Engineer: The site on this Hpt domain-containing protein from Dasania is mostly helical, with leucine, methionine and phenylalanine lying among polar side chains. A nanobody has to cover the greasy surface while leaving the polar groups with hydrogen-bond partners.

The target sequence is: MVLEHLDMESLETLREVMGAEFTHLVETFITDSDMRVTSIAETVNAADADAIRRAAHSLKGSASNMGALSLADLCRRLESMGAESKLEETHDLLEQVRKEYSLVREALQAL

The starting nanobody is: DVQLVESGGGLVQPGGSLRLSCAASESISGAYLLAWYRQGPGEQRELVAVIDTEGREGYADSVKGRFTISRDNAKNMVYLLMSNLRPEDTAVYYCNRFGGGPWGQGTQVTVSS

The two are predicted to dock like this:
């Protein structure tokens, strides 16, 4: 259940090795991801397939790095939709991205 | 996926120093967390050091104060400067994104008198 949103073993390892810098890492990720989710929403609303691909790709990478594997997978799927110009389900997938990111964000802030 | 190739390992006496290099096939400027790991004989791979996009560093207790991780985004390079090496630092050293895979071949460091 908890591991569906964040890989807590990986994050505890990061906290252990980074010490005080871990808080700054999390703050940077949240600040960047708030902006990236907004950007993804804008590209989906504009129906710009290549912009969707690029924006989703960016969040996928950072989410994976921070152990948010479900969020990364949602971004991978949205990236594929952009690459294939299959835009019919992008609004639904965007809403799933928003939901998952909200849960990831709350979990990160509770650390 | 970014290919990461390790180099700079070798045989060194206790107390010696080595600088490991990790060359990326593509830009690393957007990579949030880059890391060095090591795997000694018969041991599990362990995290040694991490560095984030802002240059924030983290170290395993066993190497703190002796090892320094750095990144050069312009050259697509990650480095590990190892000082005051001990026999227990003997391992194959790997560079990767934190939590990532696949793994490269690594670079062997052997600390022996």
């Amino acid at each position: 259940m908890v591991l569906e949103h964040l890989d807590m073993e990986s994050l505890e390892t990061l906290r252990e090795v980074m010490g005080a810098e871990f808080t700054h890492l999390v703050e940077t990720f949240i600040t960047d991801s708030d902006m990236r989710v907004t950007s993804i929403a804008e590209t989906v609303n504009a129906a710009d397939a290549d912009a969707i691909r690029r924006a989703a790709h960016s969040l996928k990478g950072s989410a994976s790095n921070m152990g948010a594997l479900s969020l990364a997978d949602l971004c991978r799927r949205l990236e594929s939709m952009g690459a294939e110009s299959k835009l019919e389900e992008t609004h639904d997938l965007l809403e799933q991205v928003r939901k998952e990111y909200s849960l990831v964000r709350e979990a990160l802030q509770a650390l | 996926d970014v290919q990461l190739v390790e180099s700079g390992g070798g045989l060194v006496q206790p107390g010696g120093s080595l600088r490991l290099s990790c060359a990326a096939s593509e830009s690393i400027s957007g990579a949030y967390l880059l890391a060095w790991y090591r795997q000694g004989p018969g041991e599990q791979r362990e995290l040694v050091a991490v560095i984030d996009t802002e240059g924030r560093e983290g170290y395993a207790d066993s190497v703190k104060g002796r090892f320094t991780i750095s990144r050069d985004n312009a050259k697509n390079m990650v480095y590990l400067l190892m000082s005051n090496l001990r026999p227990e630092d003997t391992a194959v050293y790997y560079c990767n994104r934190f939590g990532g895979g696949p793994w490269g071949q690594g670079t062997q460091v052997t600390v022996s008198s």

How do they meet?

Analyst: Every structure and binding effect described here is computed, not measured. Numbering runs sequentially along each chain, without an antibody scheme. In the binder's CDR1, Tyr32 rests against target Phe29 and its neighbors, and Leu33 against target Leu14 and Leu25. Framework Leu47 covers target Thr13 and Val17. In CDR2, Val50 meets target Leu14 and Met18, while Arg56 forms a salt bridge with target Glu21. The backbone of Phe98, in CDR3, hydrogen-bonds to target Asn65.

Engineer: What does G99N do in CDR3?

Analyst: It is predicted to improve binding, and this variant becomes the parent, the design that further mutations build on. Glycine has no steady contact, whereas Asn99 hydrogen-bonds to target Ser10 and the backbone of target Ser64. Its amide probably helps by engaging polar groups that glycine cannot reach.

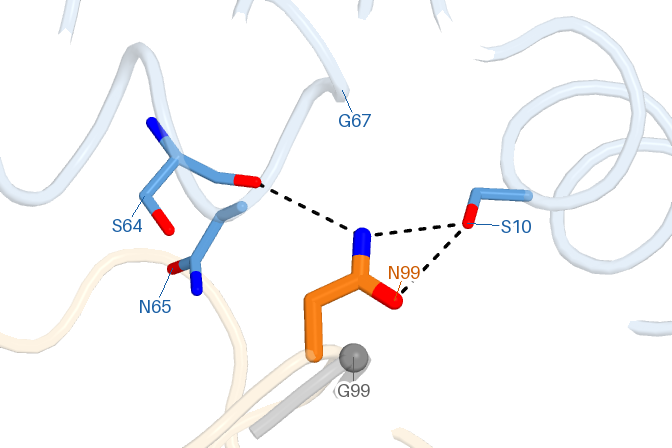
G99N near target Ser10, Ser64 and Asn65, with the old residue gray, the new one orange and target residues blue. These views use one predicted model apiece and draw its polar contacts as dashes; the text counts only contacts that most of the models share.

Engineer: And D52L/G58P in CDR2?

Analyst: The modelled interface deteriorates sharply, so the parent stays. Binder position 52 trades target Leu25 for Met18, and Pro58 settles against target Val17 and Met18. However, binder Val50 loses target Met18, and hydrogen bonds from binder Arg56 to target Thr28 and from binder Tyr59 to target Val17 disappear. The added nonpolar contact may come at the cost of the loop's fit.

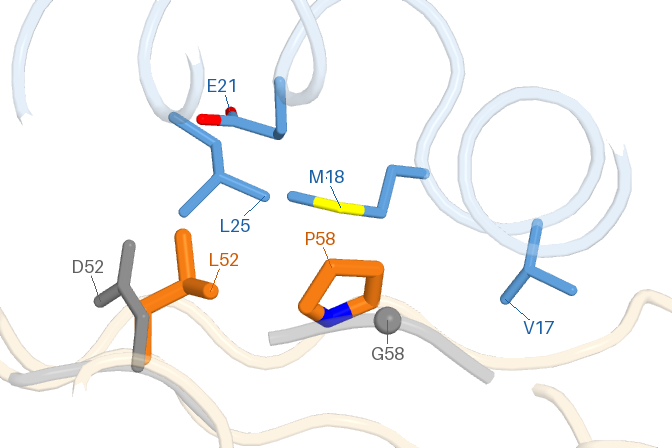
D52L/G58P with target Val17, Met18, Glu21 and Leu25.

Engineer: How does Y32A/Y59I/N99G fare?

Analyst: It is far less likely to bind, by the model, and is dropped. Ala32 gives up the ring's contacts with target Leu25, Thr28, Phe29 and Ser62, and Gly99 forfeits the asparagine's hydrogen bonds. Ile59 keeps the backbone bond to target Val17, so the other two mutations are the likelier causes.

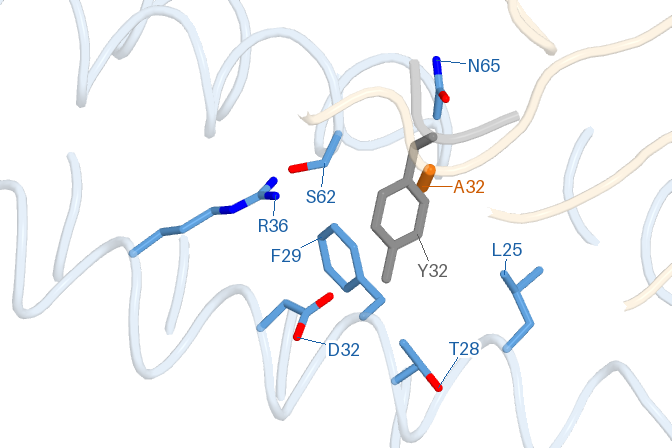
Y32A facing target Leu25, Thr28, Phe29, Ser62 and Asn65.

Engineer: What about D52S/E57T/F98I?

Analyst: That combination is favored by the calculation and becomes the parent. Ile98 gives up phenylalanine's contacts with target Ser10, Thr13 and Leu14 and lies against target Asn65, keeping its backbone bond. Binder Leu47 gains target Thr13, binder Val50 gains target Leu14, and binder Asn99 adds a backbone bond to target Ser64. Ser52 and Thr57 only graze the target, while binder Tyr32 loses target Leu25 and Phe29. These mixed changes do not single out a cause.

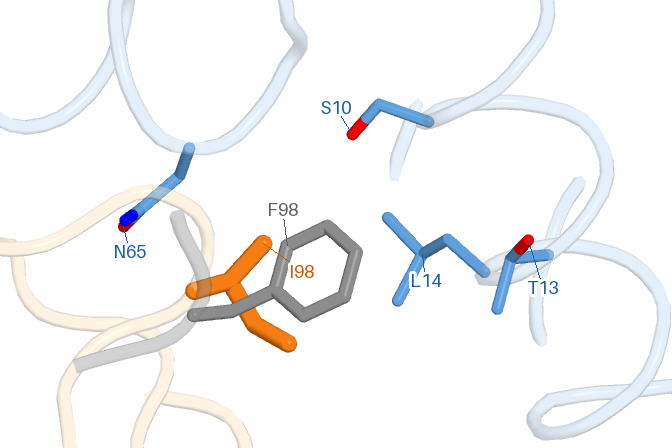
F98I beside target Ser10, Thr13, Leu14 and Asn65.

Engineer: What happens with G30D/Y32F in CDR1?

Analyst: The modelled interface improves, and both mutations are carried forward. The parent's Tyr32 only brushes target Asn65, but Phe32 nestles among target Leu25, Thr28, Phe29, Ser62, Asn65 and Met66. A ring with no hydroxyl to accommodate may sit more easily in this largely nonpolar patch. Binder Asp30 makes no steady contact, though an indirect contribution remains possible.

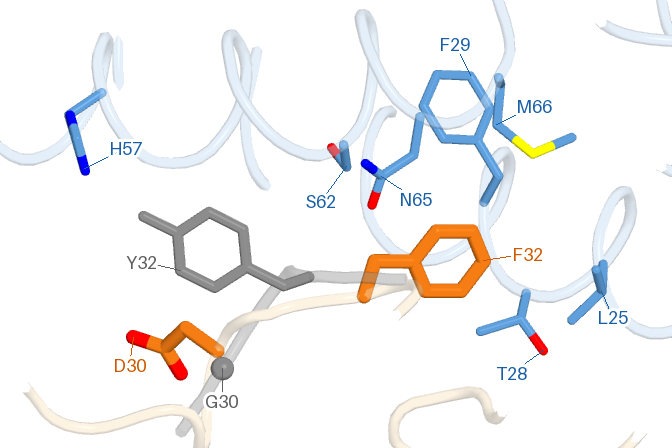
G30D/Y32F with target Leu25, Thr28, Phe29, Ser62, Asn65 and Met66.

Engineer: And Y59F alone?

Analyst: Predicted binding is essentially unchanged, and the parent is kept. Either residue bonds to target Val17 backbone to backbone, which presumably makes the hydroxyl dispensable.

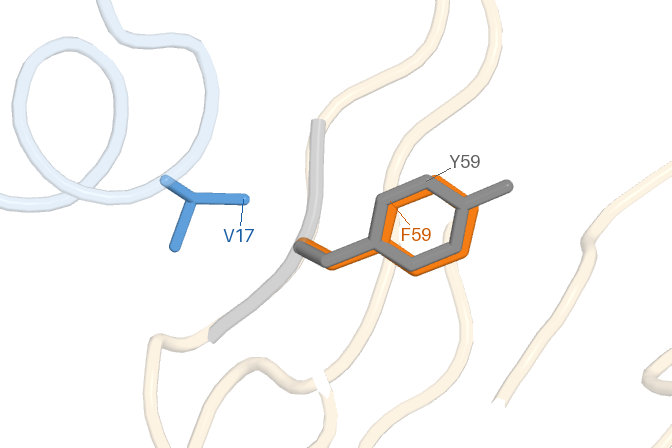
Y59F next to target Val17.

Engineer: How does L33F compare?

Analyst: It is expected to be a much weaker binder and is set aside. Phe33 keeps leucine's contacts with target Leu14, Leu25 and Asn65 and adds Met66. Yet binder Phe32 loses target Leu25, binder Ile98 stops resting on target Asn65, and binder Asn99 loses a backbone bond to target Ser64. Despite some gains elsewhere, the larger ring seems to displace its neighbors.

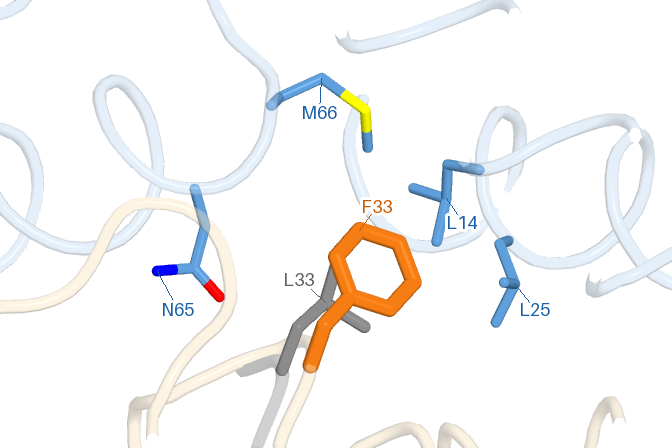
L33F among target Leu14, Leu25, Asn65 and Met66.

Engineer: What comes of V50N/R97L?

Analyst: The calculation strongly disfavors it, so neither mutation stays. Asn50 keeps target Met18 but loses Leu14, and binder Phe32 loses target Thr28. Binder position 97 hardly reaches the target in either form. Putting an amide against nonpolar side chains is a plausible cost, although removing the arginine could matter too.

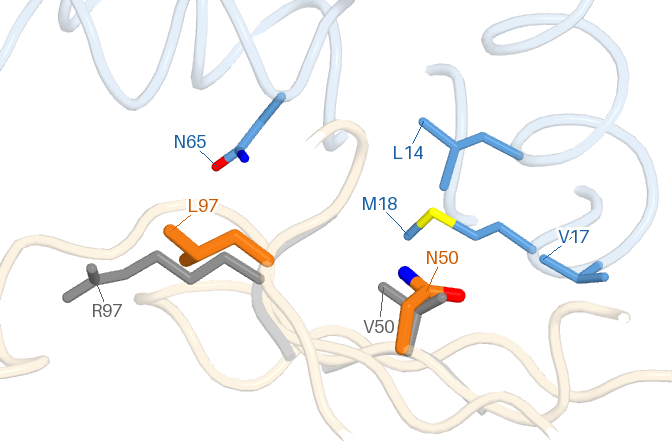
V50N/R97L with target Leu14, Val17, Met18 and Asn65.

Engineer: And the trial with T57E/Y59F/I98P?

Analyst: It is about as likely to bind as the parent, by the model, and the parent stands. Like isoleucine, Pro98 lies against target Asn65 and bonds to it through the backbone. Proline has no backbone NH, so the bond must use its carbonyl. Binder Glu57 stays peripheral, and Phe59 retains the bond to target Val17.

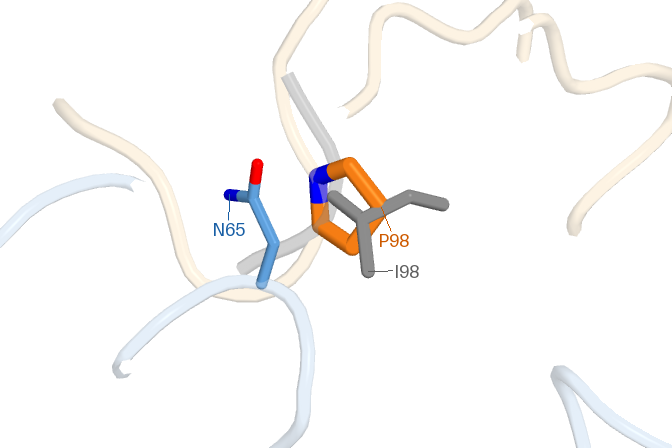
I98P beside target Asn65.

Engineer: What does L33I/R56S do?

Analyst: It is predicted to impair binding greatly and is discarded. Ser56 replaces the salt bridge to target Glu21 with a hydrogen bond and no longer reaches target His24. Ile33 keeps leucine's partners, but binder Val50 loses target Leu14, and binder Glu54 loses a hydrogen bond to target Thr28. The missing charge, the altered branching at position 33, or both could be responsible.

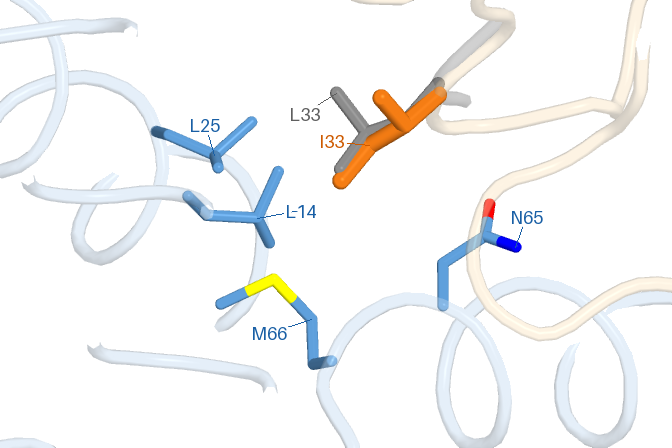
L33I with target Leu14, Leu25, Asn65 and Met66.

Engineer: How about I98S?

Analyst: The modelled interface deteriorates, so Ile98 stays. Serine only skims target Asn65, and the backbone bond passes to binder Arg97. Binder Asn99 also loses its bond to target Ser10 and a backbone bond to target Ser64. This suggests that isoleucine helps hold its neighbor in position.

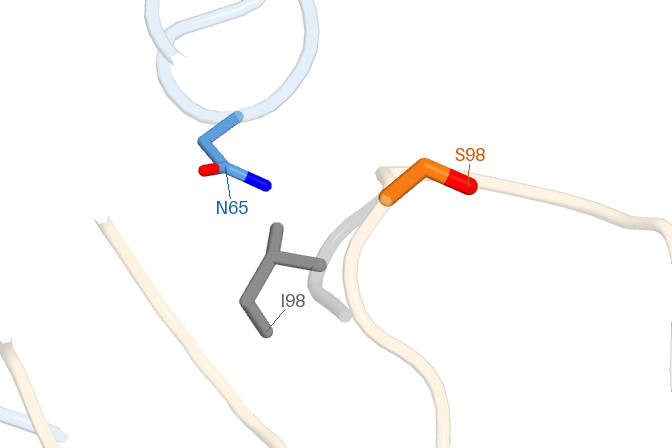
I98S near target Asn65.

Engineer: And L33V/R56W/I98T?

Analyst: That variant is much less likely to bind, by the model, and is not kept. The shorter Val33 no longer reaches target Leu14. Trp56 lies against target Glu21 and His24 but cannot form a salt bridge. Thr98 adds hydrogen bonds to target Asn65, apparently too little to compensate.

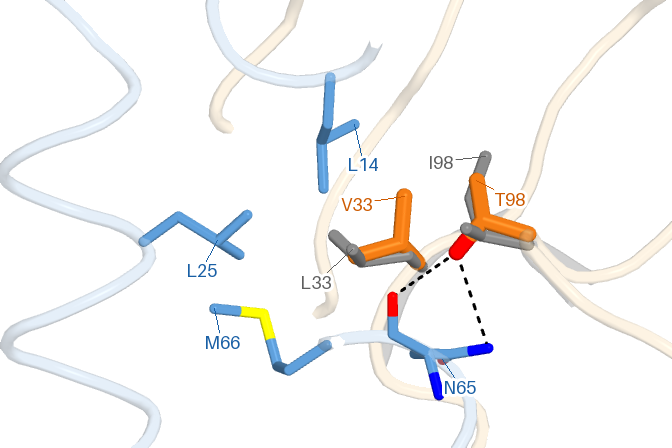
L33V/I98T with target Leu14, Leu25, Asn65 and Met66.

Engineer: What is the result for F32V/V50L/G58Y?

Analyst: It is heavily disfavored by the calculation, leaving the parent in place. The nanobody cannot be placed on the target with confidence, so contacts offer no explanation. Shrinking binder position 32 while enlarging two CDR2 residues might spoil the fit, but that is conjecture.

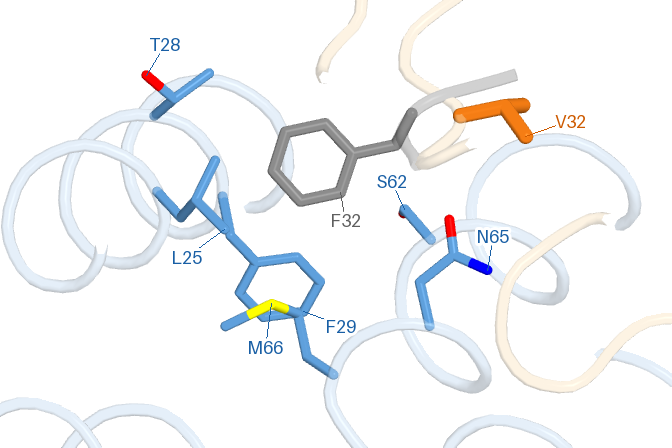
F32V, with the variant laid onto the parent's pose, near target Leu25, Phe29, Ser62 and Met66.

Engineer: How does F32S/T57Y/I98D turn out?

Analyst: A far weaker binder is expected, and the parent is retained. Ser32 leaves the patch around target Phe29 largely uncovered, and Asp98 loses its hold on target Asn65. Binder Asn99 loses a backbone bond to target Ser64, and binder Glu54 its bond to target Thr28. Binder Tyr57 remains marginal, so replacing the two nonpolar side chains is the likelier cost.

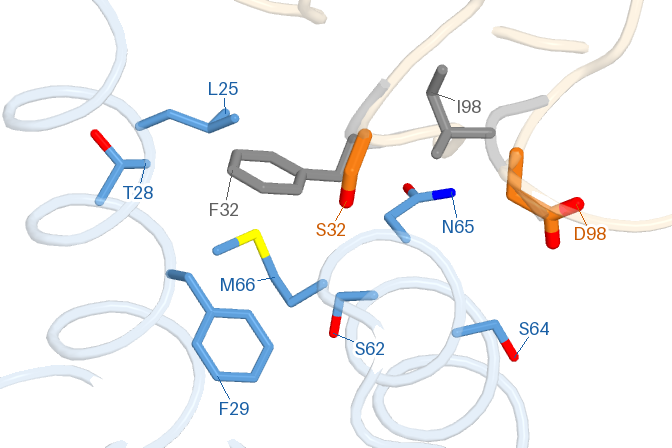
F32S/I98D with target Leu25, Phe29, Ser62, Ser64 and Asn65.

Engineer: What about Y59F/I98T?

Analyst: The pair is predicted to impair binding and is not adopted. Here Thr98 scarcely meets target Asn65, and binder Asn99 again loses a backbone bond to target Ser64. Since Y59F alone is neutral, threonine is the probable cause, echoing serine at this position.

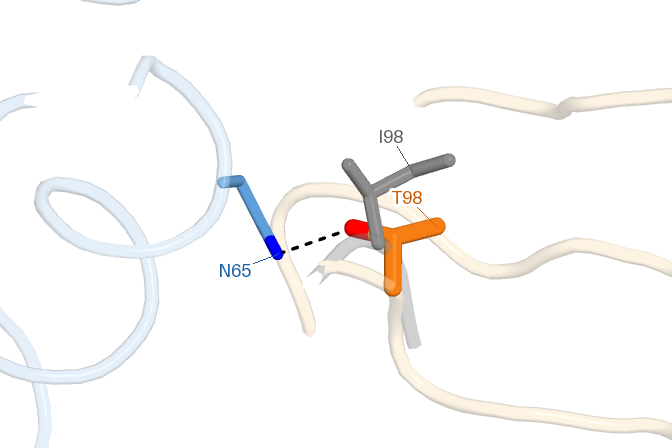
I98T next to target Asn65.

Engineer: And F32Y/I98Y?

Analyst: It is disfavored by the calculation, so the parent holds. Tyr32 hydrogen-bonds to the backbone of target Leu25 and Phe29 but loses contact with Thr28. Tyr98 bonds to the backbone of target Ser10 and reaches Leu14, yet no longer rests against target Asn65. The new bonds may not repay the cost of taking hydroxyls out of water, though the contacts do not settle this.

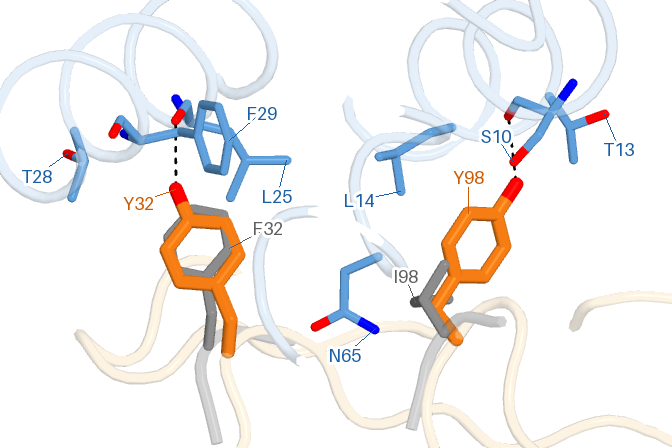
F32Y/I98Y with target Ser10, Leu14, Leu25, Thr28, Phe29 and Asn65.

Engineer: Which design is best overall?

Analyst: The current parent, carrying G30D/Y32F/D52S/E57T/F98I/G99N. It is expected to be a much stronger binder than the start, and its interface is predicted with confidence.

Its sequence is: DVQLVESGGGLVQPGGSLRLSCAASESISDAFLLAWYRQGPGEQRELVAVISTEGRTGYADSVKGRFTISRDNAKNMVYLLMSNLRPEDTAVYYCNRINGGPWGQGTQVTVSS

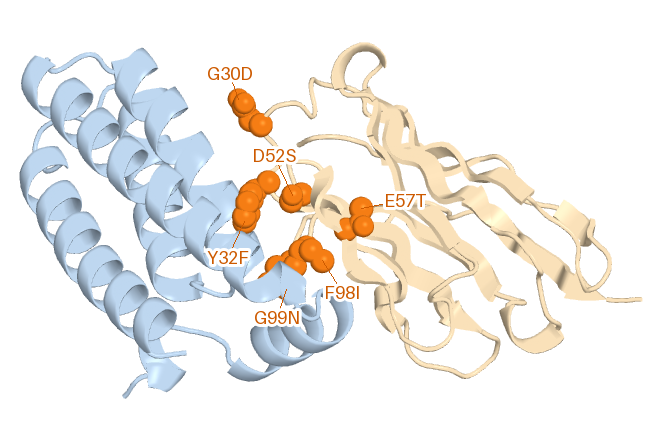
The whole final complex, with the target pale blue, the binder pale orange and side chains that differ from the start as orange spheres.

Engineer: What does this target want from a binder?

Analyst: The predictions favor a closely fitted nonpolar center. That means phenylalanine at binder position 32 against target Leu25, Phe29 and Met66, leucine at 33 between target Leu14 and Leu25, and valine at 50 over target Leu14 and Met18. Around it, they favor binder Arg56 paired with target Glu21, binder Asn99 bonded to target Ser10 and Ser64, and a compact nonpolar residue at 98, isoleucine or perhaps proline, against target Asn65. Binder position 59 works through its backbone and accepts tyrosine or phenylalanine.

The clearest things to avoid in the binder are a bulky ring at 33 and a small polar residue at 98. Small residues at 32, beta-branched ones at 33, a polar one at 50 and loss of the charge at 56 also look unfavorable, though each appears only alongside other mutations. Added contacts are no guarantee of better predicted binding, especially when neighboring residues lose theirs.